# Side-chain swaps in a nanobody against a CENP-V/GFA domain-containing protein

The target is a CENP-V/GFA domain-containing protein from Pseudomonadota.

Target sequence: MPAPLSGSCLCGAIRYTIGAPVTELRACHCKHCQKSSGAGGSVNAMMPSSAFTITQGTPKRFDVKADSGRSLCRYFCVDCGSPIYSHRATTPETVSVRIGTVDNAGDMKITGNIWTRSARPWATIGPETKQFPGQPDAPPAR

Starting nanobody, numbered sequentially along the chain: QVQLVETGGGLVQPGGSLRLSCTASGFTFSDHDMTWYRQAPGKQRELVAVIDGRSLRTNYTDSVRGRFTISRDNTKNMVYLQMNSLKPEDTAVYYCNVFLHDSWGQGTQVTVSS

Here is the predicted structure of the unmutated complex.
Amino acid sequence: MPAPLSGSCLCGAIRYTIGAPVTELRACHCKHCQKSSGAGGSVNAMMPSSAFTITQGTPKRFDVKADSGRSLCRYFCVDCGSPIYSHRATTPETVSVRIGTVDNAGDMKITGNIWTRSARPWATIGPETKQFPGQPDAPPAR
Amino acid sequence: QVQLVETGGGLVQPGGSLRLSCTASGFTFSDHDMTWYRQAPGKQRELVAVIDGRSLRTNYTDSVRGRFTISRDNTKNMVYLQMNSLKPEDTAVYYCNVFLHDSWGQGTQVTVSS
């Protein structure tokens, strides 16, 4: 999907833009993503922080230590509960956007599935996607 | 809504020091990482430093590392930039901001000249 993209929480109090193209998405099946979504996992777009801009509102921060030992800063709308984005505490220069909040998805598709060892029995994991039982090694941020 | 007011700029000789301050309001300050940016005439705004809202972990662009120190006071909703060993290339308008936001204040002018 070509840039620029826009998105919002359910109630519209939080708005953002993405200044880079998004086509490849990552589904996370870890238990924290199951609980934070209520939908068996999360679907995310990874990007440099320079590509992501909050244009309205101030999301609430919730910090959590993942099962991997990594600390994650999650940001959500306090008014409607929509999760918006997260980043690792140690590497805020790479952000993970909860891409279900984007206004237009176009040709976006899930290309990777992580934490498949904890995937729910109802999860659909495309056989052509990259699949990881836990956390993969992330490429270096540019 | 986010409001940011920068102060502390001025004229200083090379090798000198300045301390910039930023007053923030309209949001839960400790939830958010804070940044300093600068913009020299005819150039794009560039990131200078970032500080985490809770852990206080900092990072710096290479050209200021070791000379500049970002800090914050969550009880006063203040962000600071201590600038030491100033060089003429540090001349710019300096802005604080909330990380990832586009809520720019007026900035404060720093001029380093002999």
């Amino acid at each position: 999907m070509p840039a620029p993209l826009s998105g919002s929480c359910l109630c519209g109090a939080i708005r953002y833009t993405i200044g880079a193209p998004v086509t490849e998405l990552r589904a996370c099946h870890c238990k924290h993503c199951q609980k934070s979504s209520g939908a068996g996992g999360s679907v995310n777009a990874m990007m440099p922080s320079s590509a992501f801009t909050i244009t309205q509102g101030t999301p609430k921060r919730f910090d959590v230590k993942a099962d991997s030992g990594r600390s994650l800063c999650r940001y959500f709308c306090v008014d409607c509960g929509s999760p918006i984005y997260s980043h690792r505490a140690t590497t805020p220069e790479t952000v993970s956007v909860r891409i279900g909040t984007v206004d237009n998805a176009g040709d976006m598709k899930i290309t990777g599935n992580i934490w498949t060892r904890s995937a729910r029995p109802w999860a659909t994991i495309g056989p052509e996607t990259k699949q990881f039982p836990g956390q993969p090694d992330a490429p270096p941020a540019r | 809504q986010v409001q940011l007011v920068e102060t502390g700029g001025g004229l200083v000789q090379p090798g000198g020091s300045l301390r910039l301050s930023c007053t923030a309001s309209g949001f839960t300050f400790s939830d958010h990482d804070m940044t300093w940016y600068r913009q020299a005439p005819g150039k794009q705004r560039e990131l200078v430093a970032v500080i985490d809202g809770r852990s206080l972990r900092t990072n710096y662009t290479d050209s200021v590392r070791g000379r500049f120190t970002i800090s914050r006071d969550n009880t006063k909703n203040m962000v600071y930039l201590q600038m030491n060993s100033l060089k003429p290339e540090d001349t710019a308008v300096y802005y604080c901001n909330v990380f990832l936001h586009d809520s720019w204040g007026q900035g404060t002018q720093v001029t380093v000249s002999s």

All structures and effects on binding described here are computed rather than measured, and may be mistaken.

## D31Y

Swapping Asp31 in the binder's CDR1 for tyrosine is predicted to weaken binding greatly. The aspartate forms a salt bridge with target Lys60, rests against target Arg61 and makes a backbone hydrogen bond to target Tyr75. With tyrosine, the complex cannot be modelled reliably. A bulky, neutral ring is probably a poor substitute for a small acid beside these basic residues. The starting design remains the template, the best design so far and the one on which the next swap is made.

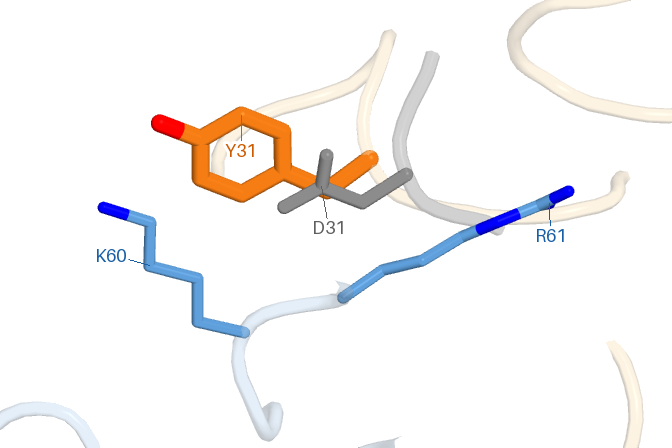
D31Y beside target Lys60 and Arg61, with the old side chain in gray, the new one in orange and target residues in blue. Only one of the repeated predictions is pictured each time, with dashes for its possible hydrogen bonds; the text counts only contacts that most of the models share.

## R57Y

Predicted affinity rises when Arg57 in CDR2 becomes tyrosine. The arginine lies against target Thr90 alone, whereas the ring also covers Ala89 and Pro92 in the same target loop. These uncharged residues offer no salt bridge, and a flat aromatic face plausibly suits them better. Binder Arg54 loses its packing on target Asp63, and binder Asp102 its packing on target Thr55, but R57Y is carried forward.

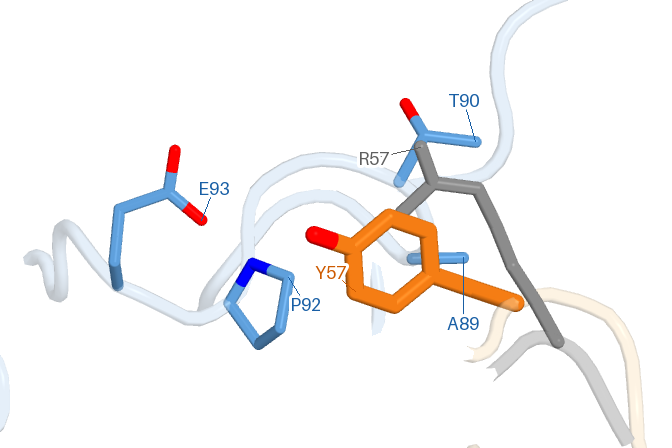
R57Y with target Ala89, Thr90, Pro92 and Glu93.

## D33F on the R57Y template

With phenylalanine in place of Asp33 in CDR1, the modelled interaction gets much weaker. The swap removes a salt bridge to target Arg61 and a hydrogen bond to target His87, and the variant finds no dependable binding position. Either the lost polar contacts or the added bulk could be responsible. The template keeps Asp33.

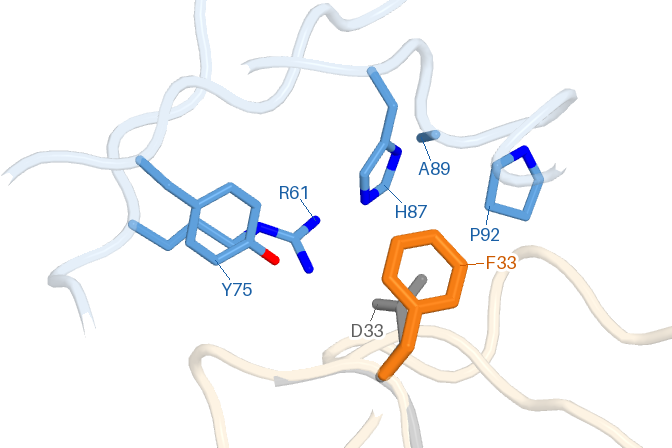
D33F, with the variant laid onto the earlier design's pose, among target Arg61, Tyr75, His87, Ala89 and Pro92.

## R54L

The variant with leucine for Arg54 in CDR2 is predicted to bind far worse. The arginine has a mixed environment: it pairs with target Asp63 but also lies against target Arg61, which carries the same charge. Leucine removes both the attraction and the repulsion and only grazes either residue. It may simply fit this spot poorly, and the swap is dropped.

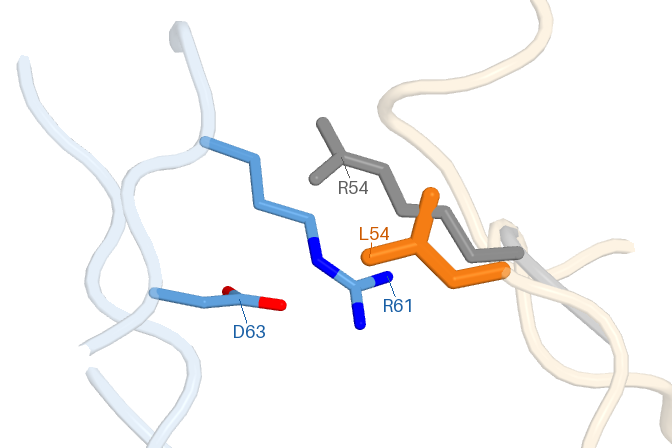
R54L next to target Arg61 and Asp63.

## L56G

Reducing Leu56 in CDR2 to glycine is expected to help. The leucine sits against target Ala89, while glycine makes no lasting contact with the target, so the contacts do not account for the gain. Removing the side chain may relieve crowding, or glycine's flexible backbone may let the loop settle more comfortably. The template becomes R57Y+L56G.

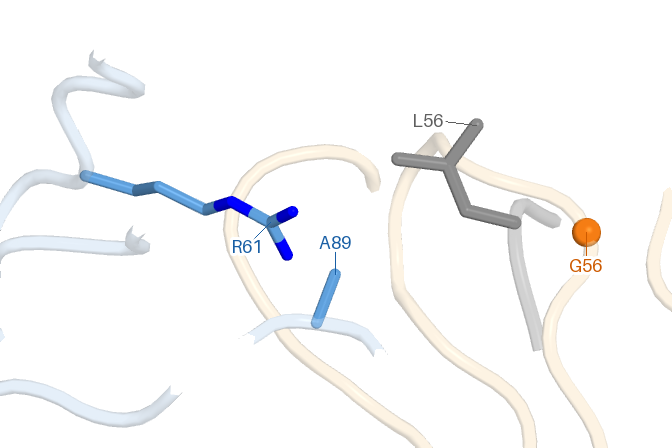
L56G with target Arg61 and Ala89.

## F99L

Predicted affinity falls sharply when leucine replaces Phe99 in CDR3. The ring lies against target Ser49 and Pro92, but leucine loses the serine and only brushes the proline. New contacts from binder Val50 to target Pro92 and from binder Leu100 to target Val95 do not compensate. The site appears to need the breadth of a ring, which hydrophobicity alone does not supply. Phe99 stays.

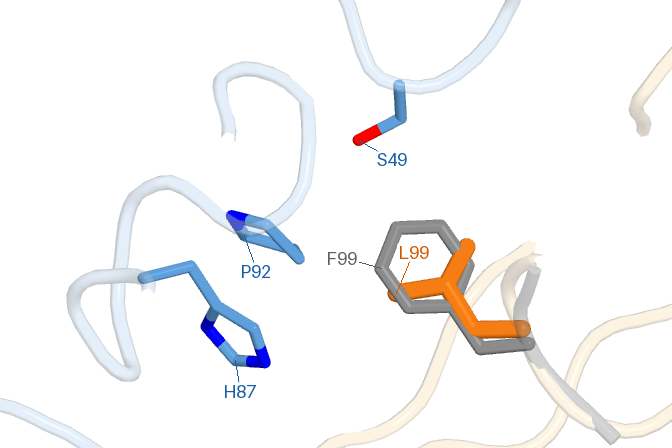
F99L with target Ser49, His87 and Pro92.

## D31E

Lengthening binder Asp31 to glutamate is predicted to weaken binding. The salt bridge to target Lys60, the packing on target Arg61 and the backbone hydrogen bond to target Tyr75 all survive. The glutamate even adds packing on that lysine and a backbone hydrogen bond to that arginine. Elsewhere, binder Leu100 gains target Val95, while binder His32 loses target Thr58.

These contacts give no clear reason for the decline. Since tyrosine also fares badly here, the position may favor a short side chain as well as a negative charge. The template is unchanged.

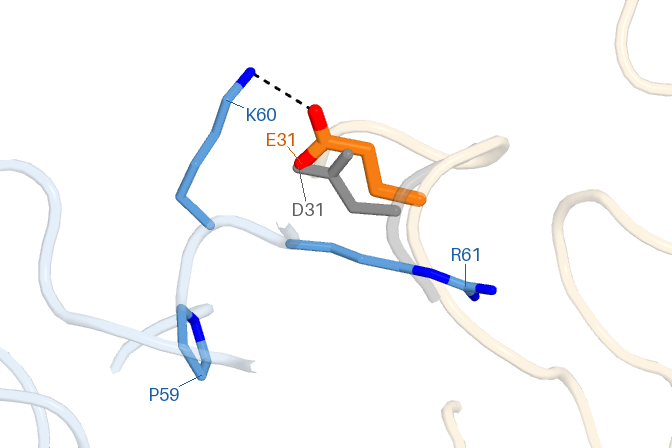
D31E beside target Pro59, Lys60 and Arg61.

## D33F on the R57Y+L56G template

On this template, phenylalanine in place of binder Asp33 is predicted to strengthen binding. The salt bridge to target Arg61 and the hydrogen bond to target His87 give way to a ring nestled among target Arg61, Cys73, His87, Ala89 and Pro92. Binder Leu100 also reaches target Val95. Binder His32 loses its contact with target Thr58, and binder Tyr57 its hydrogen bond to the backbone of target Thr90.

The earlier D33F variant differs from this one only in having Leu56. That leucine and the new ring each contact target Ala89, which suggests that they compete for space and that glycine makes room. A swap can therefore reverse its effect when a neighbor changes. The template is now R57Y+L56G+D33F.

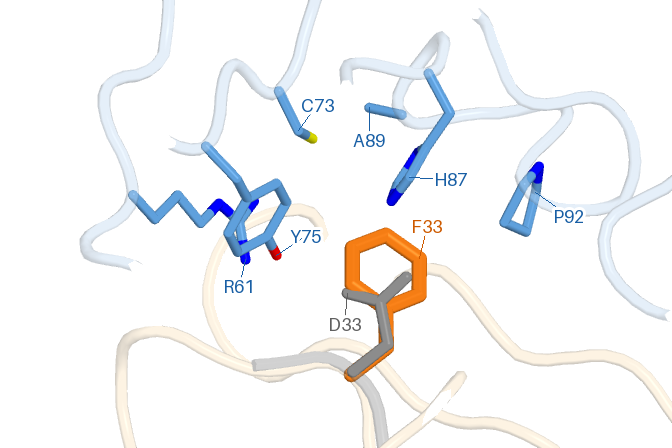
D33F among target Arg61, Cys73, Tyr75, His87, Ala89 and Pro92.

## D52E

Extending Asp52 in CDR2 to glutamate is expected to hurt considerably. Both acids form a salt bridge with target Arg61, but in the variant binder Phe33 no longer touches target Cys73. The extra methylene may disturb the fit around the arginine and the ring, although this small change in contacts hardly explains so large a loss. Asp52 is retained.

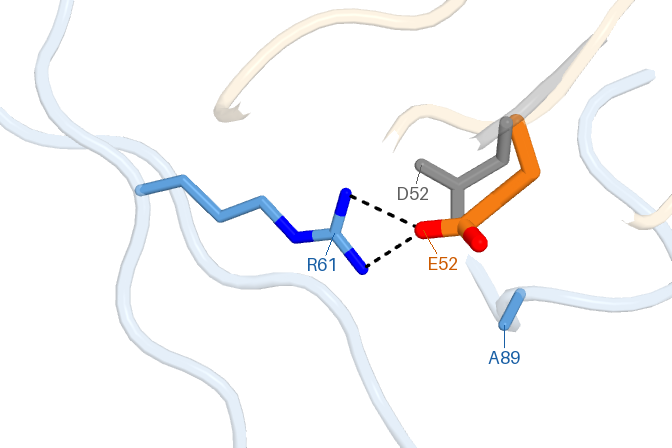
D52E with target Arg61 and Ala89.

## F27N

The modelled interaction gets weaker when Phe27 in CDR1 becomes asparagine. The ring rests on target Thr58, whereas the small amide has no consistent target partner. Binder Asp31 also loses its packing on target Arg61 and its backbone hydrogen bond to target Tyr75, and binder Leu100 loses target Val95. These wider losses suggest that Phe27 helps hold CDR1 in shape, and it remains in the template.

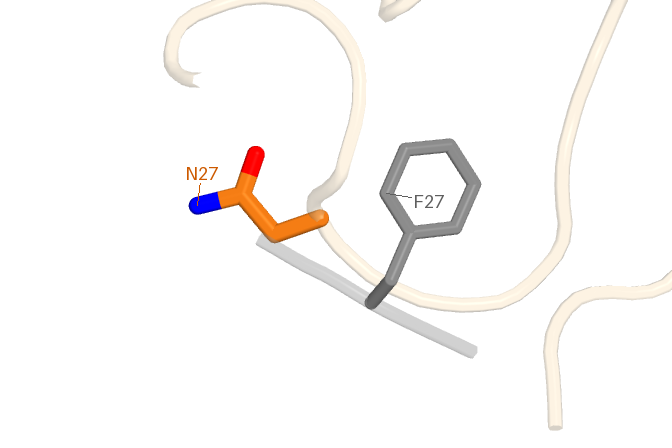
F27N, with the old binder laid onto the new pose and no target residue near enough to be drawn.

## R54V

Valine in place of binder Arg54 leaves predicted affinity about the same. It keeps the packing against target Arg61 while shedding both the like-charge repulsion and the salt bridge to target Asp63. That bridge is thus dispensable here, and its loss is an incomplete explanation for the leucine result. Valine's retained contact with target Arg61 may be what matters, though the two swaps are made on different templates. With no gain, Arg54 stays.

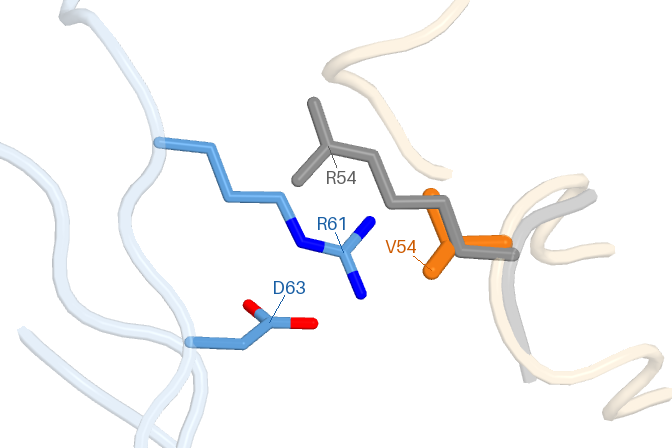
R54V next to target Arg61 and Asp63.

## Y57W

Enlarging binder Tyr57 to tryptophan makes little difference to predicted binding. Both rings lie on target Thr90 and Pro92, and the only addition is a hydrogen bond from binder Arg54 to the backbone of target Arg61. The larger ring seems to find no further useful surface, so the template keeps tyrosine.

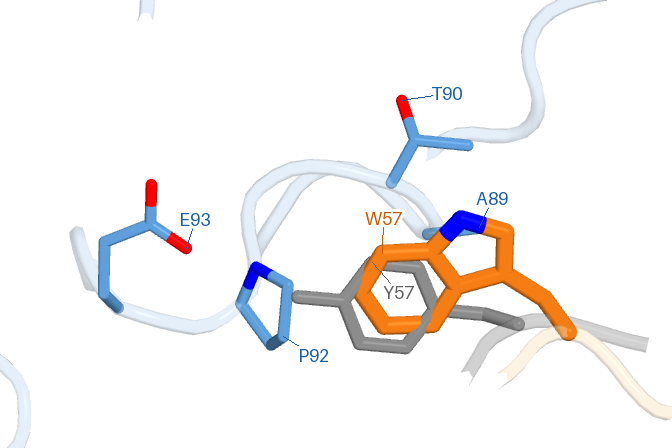
Y57W with target Ala89, Thr90, Pro92 and Glu93.

## L100K

With lysine for Leu100 in CDR3, the nanobody is predicted to bind worse. Leucine occupies a largely hydrophobic site formed by target Ser49, Phe52, Tyr85 and Val95, and its backbone hydrogen-bonds to that of target Ile54. Lysine keeps the backbone link, still touches the serine and phenylalanine, and adds hydrogen bonds to their backbones, but it gives up the tyrosine and valine.

The binder also loses the contacts of Asp31 with target Tyr75, Phe99 with target Ser49, and Asp102 with target Thr55. The new hydrogen bonds probably cannot repay the lost packing and the cost of placing a charge in nonpolar surroundings. The swap is discarded.

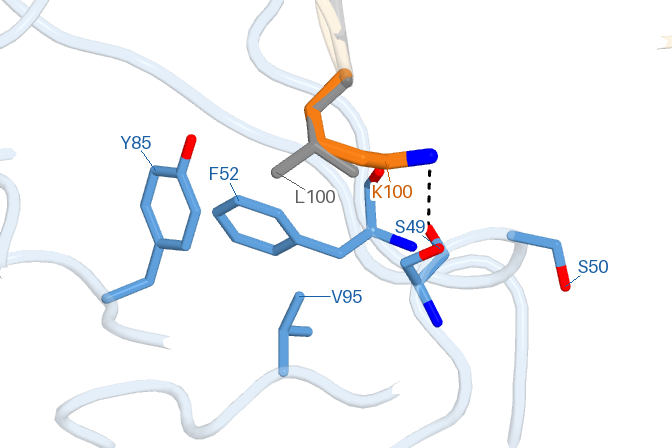
L100K among target Ser49, Ser50, Phe52, Tyr85 and Val95.

## D52N

Predicted affinity falls steeply when binder Asp52 becomes asparagine. The amide is close to aspartate in size but lacks the charge for a salt bridge with target Arg61, and no reliable model of the complex emerges. Taken with the glutamate variant, this suggests that the position needs both the negative charge and the short reach. The template stands.

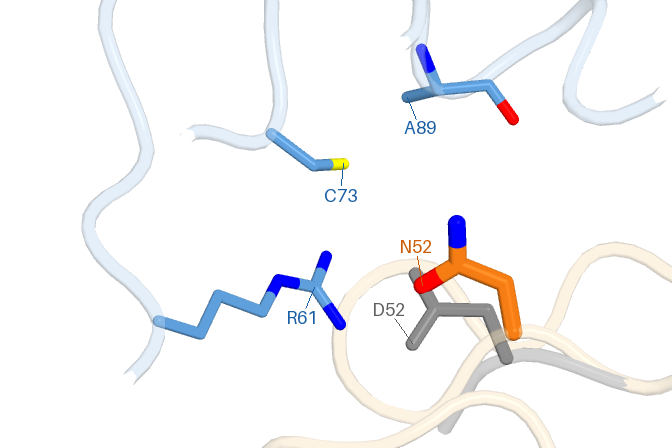
D52N, with the variant laid onto the earlier design's pose, near target Arg61, Cys73 and Ala89.

## H32S

Shrinking His32 in CDR1 to serine is expected to hurt. Histidine hydrogen-bonds to the backbone of target Pro59 and leans on target Tyr75, while serine does neither and merely skims target Arg61. Binder Phe27 loses target Thr58, and binder Asp31 loses its packing on target Arg61 and its backbone bond to target Tyr75.

In CDR2, Arg54 and Tyr57 gain hydrogen bonds to the target backbone, and Arg54 packs against target Asp63, but this is not enough. The histidine seems to anchor its whole loop, and it is kept.

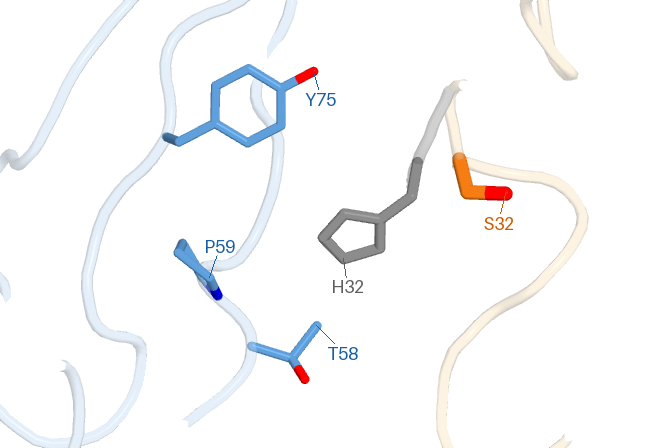
H32S with target Thr58, Pro59 and Tyr75.

## Y57F

Predicted binding is essentially unchanged when binder Tyr57 becomes phenylalanine. The ring still covers target Thr90 and Pro92, so the hydroxyl appears to contribute little. Tyrosine remains in the template.

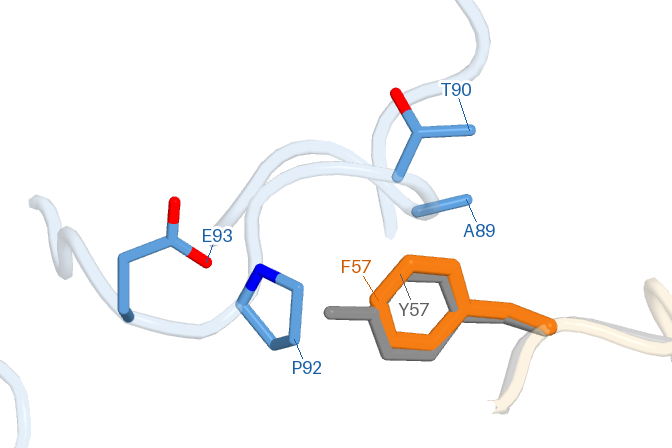
Y57F with target Ala89, Thr90, Pro92 and Glu93.

## The design carrying R57Y+L56G+D33F

The best design overall carries R57Y+L56G+D33F. It is predicted to bind far better than the starting nanobody, and its interface is modelled with confidence.

Final sequence: QVQLVETGGGLVQPGGSLRLSCTASGFTFSDHFMTWYRQAPGKQRELVAVIDGRSGYTNYTDSVRGRFTISRDNTKNMVYLQMNSLKPEDTAVYYCNVFLHDSWGQGTQVTVSS

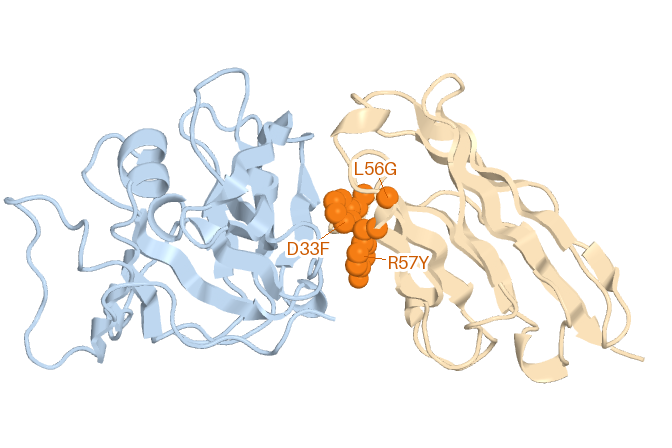
The whole final complex, with the target in pale blue, the binder in pale orange and the side chains that differ from the start as orange spheres.

## What the target wants from a binder

Along the target loop from Ala89 to Pro92, the predictions favor aromatic rings. Tyrosine, phenylalanine and tryptophan serve about equally at binder position 57, and phenylalanine is preferred to leucine at 99. Phenylalanine at 33 is favored with glycine at 56, but strongly disfavored with leucine there.

At target Lys60 and Arg61, the predictions favor short acids, namely aspartate at binder positions 31 and 52. Nearby, binder His32 and Phe27 appear to seat CDR1 against the target. Position 54 accepts arginine or valine, both of which lie against target Arg61.

In CDR3, the predictions favor nonpolar Leu100 against target Phe52, Tyr85 and Val95. Binder His101 and Asp102 also contact the target, between Thr53 and Thr58, but their preferences are untested.

The swaps to avoid, by these predictions, are those that lengthen or neutralize the two key aspartates, put leucine at 54, place a charge at 100, or trade the rings at 27, 32 and 99 for smaller side chains.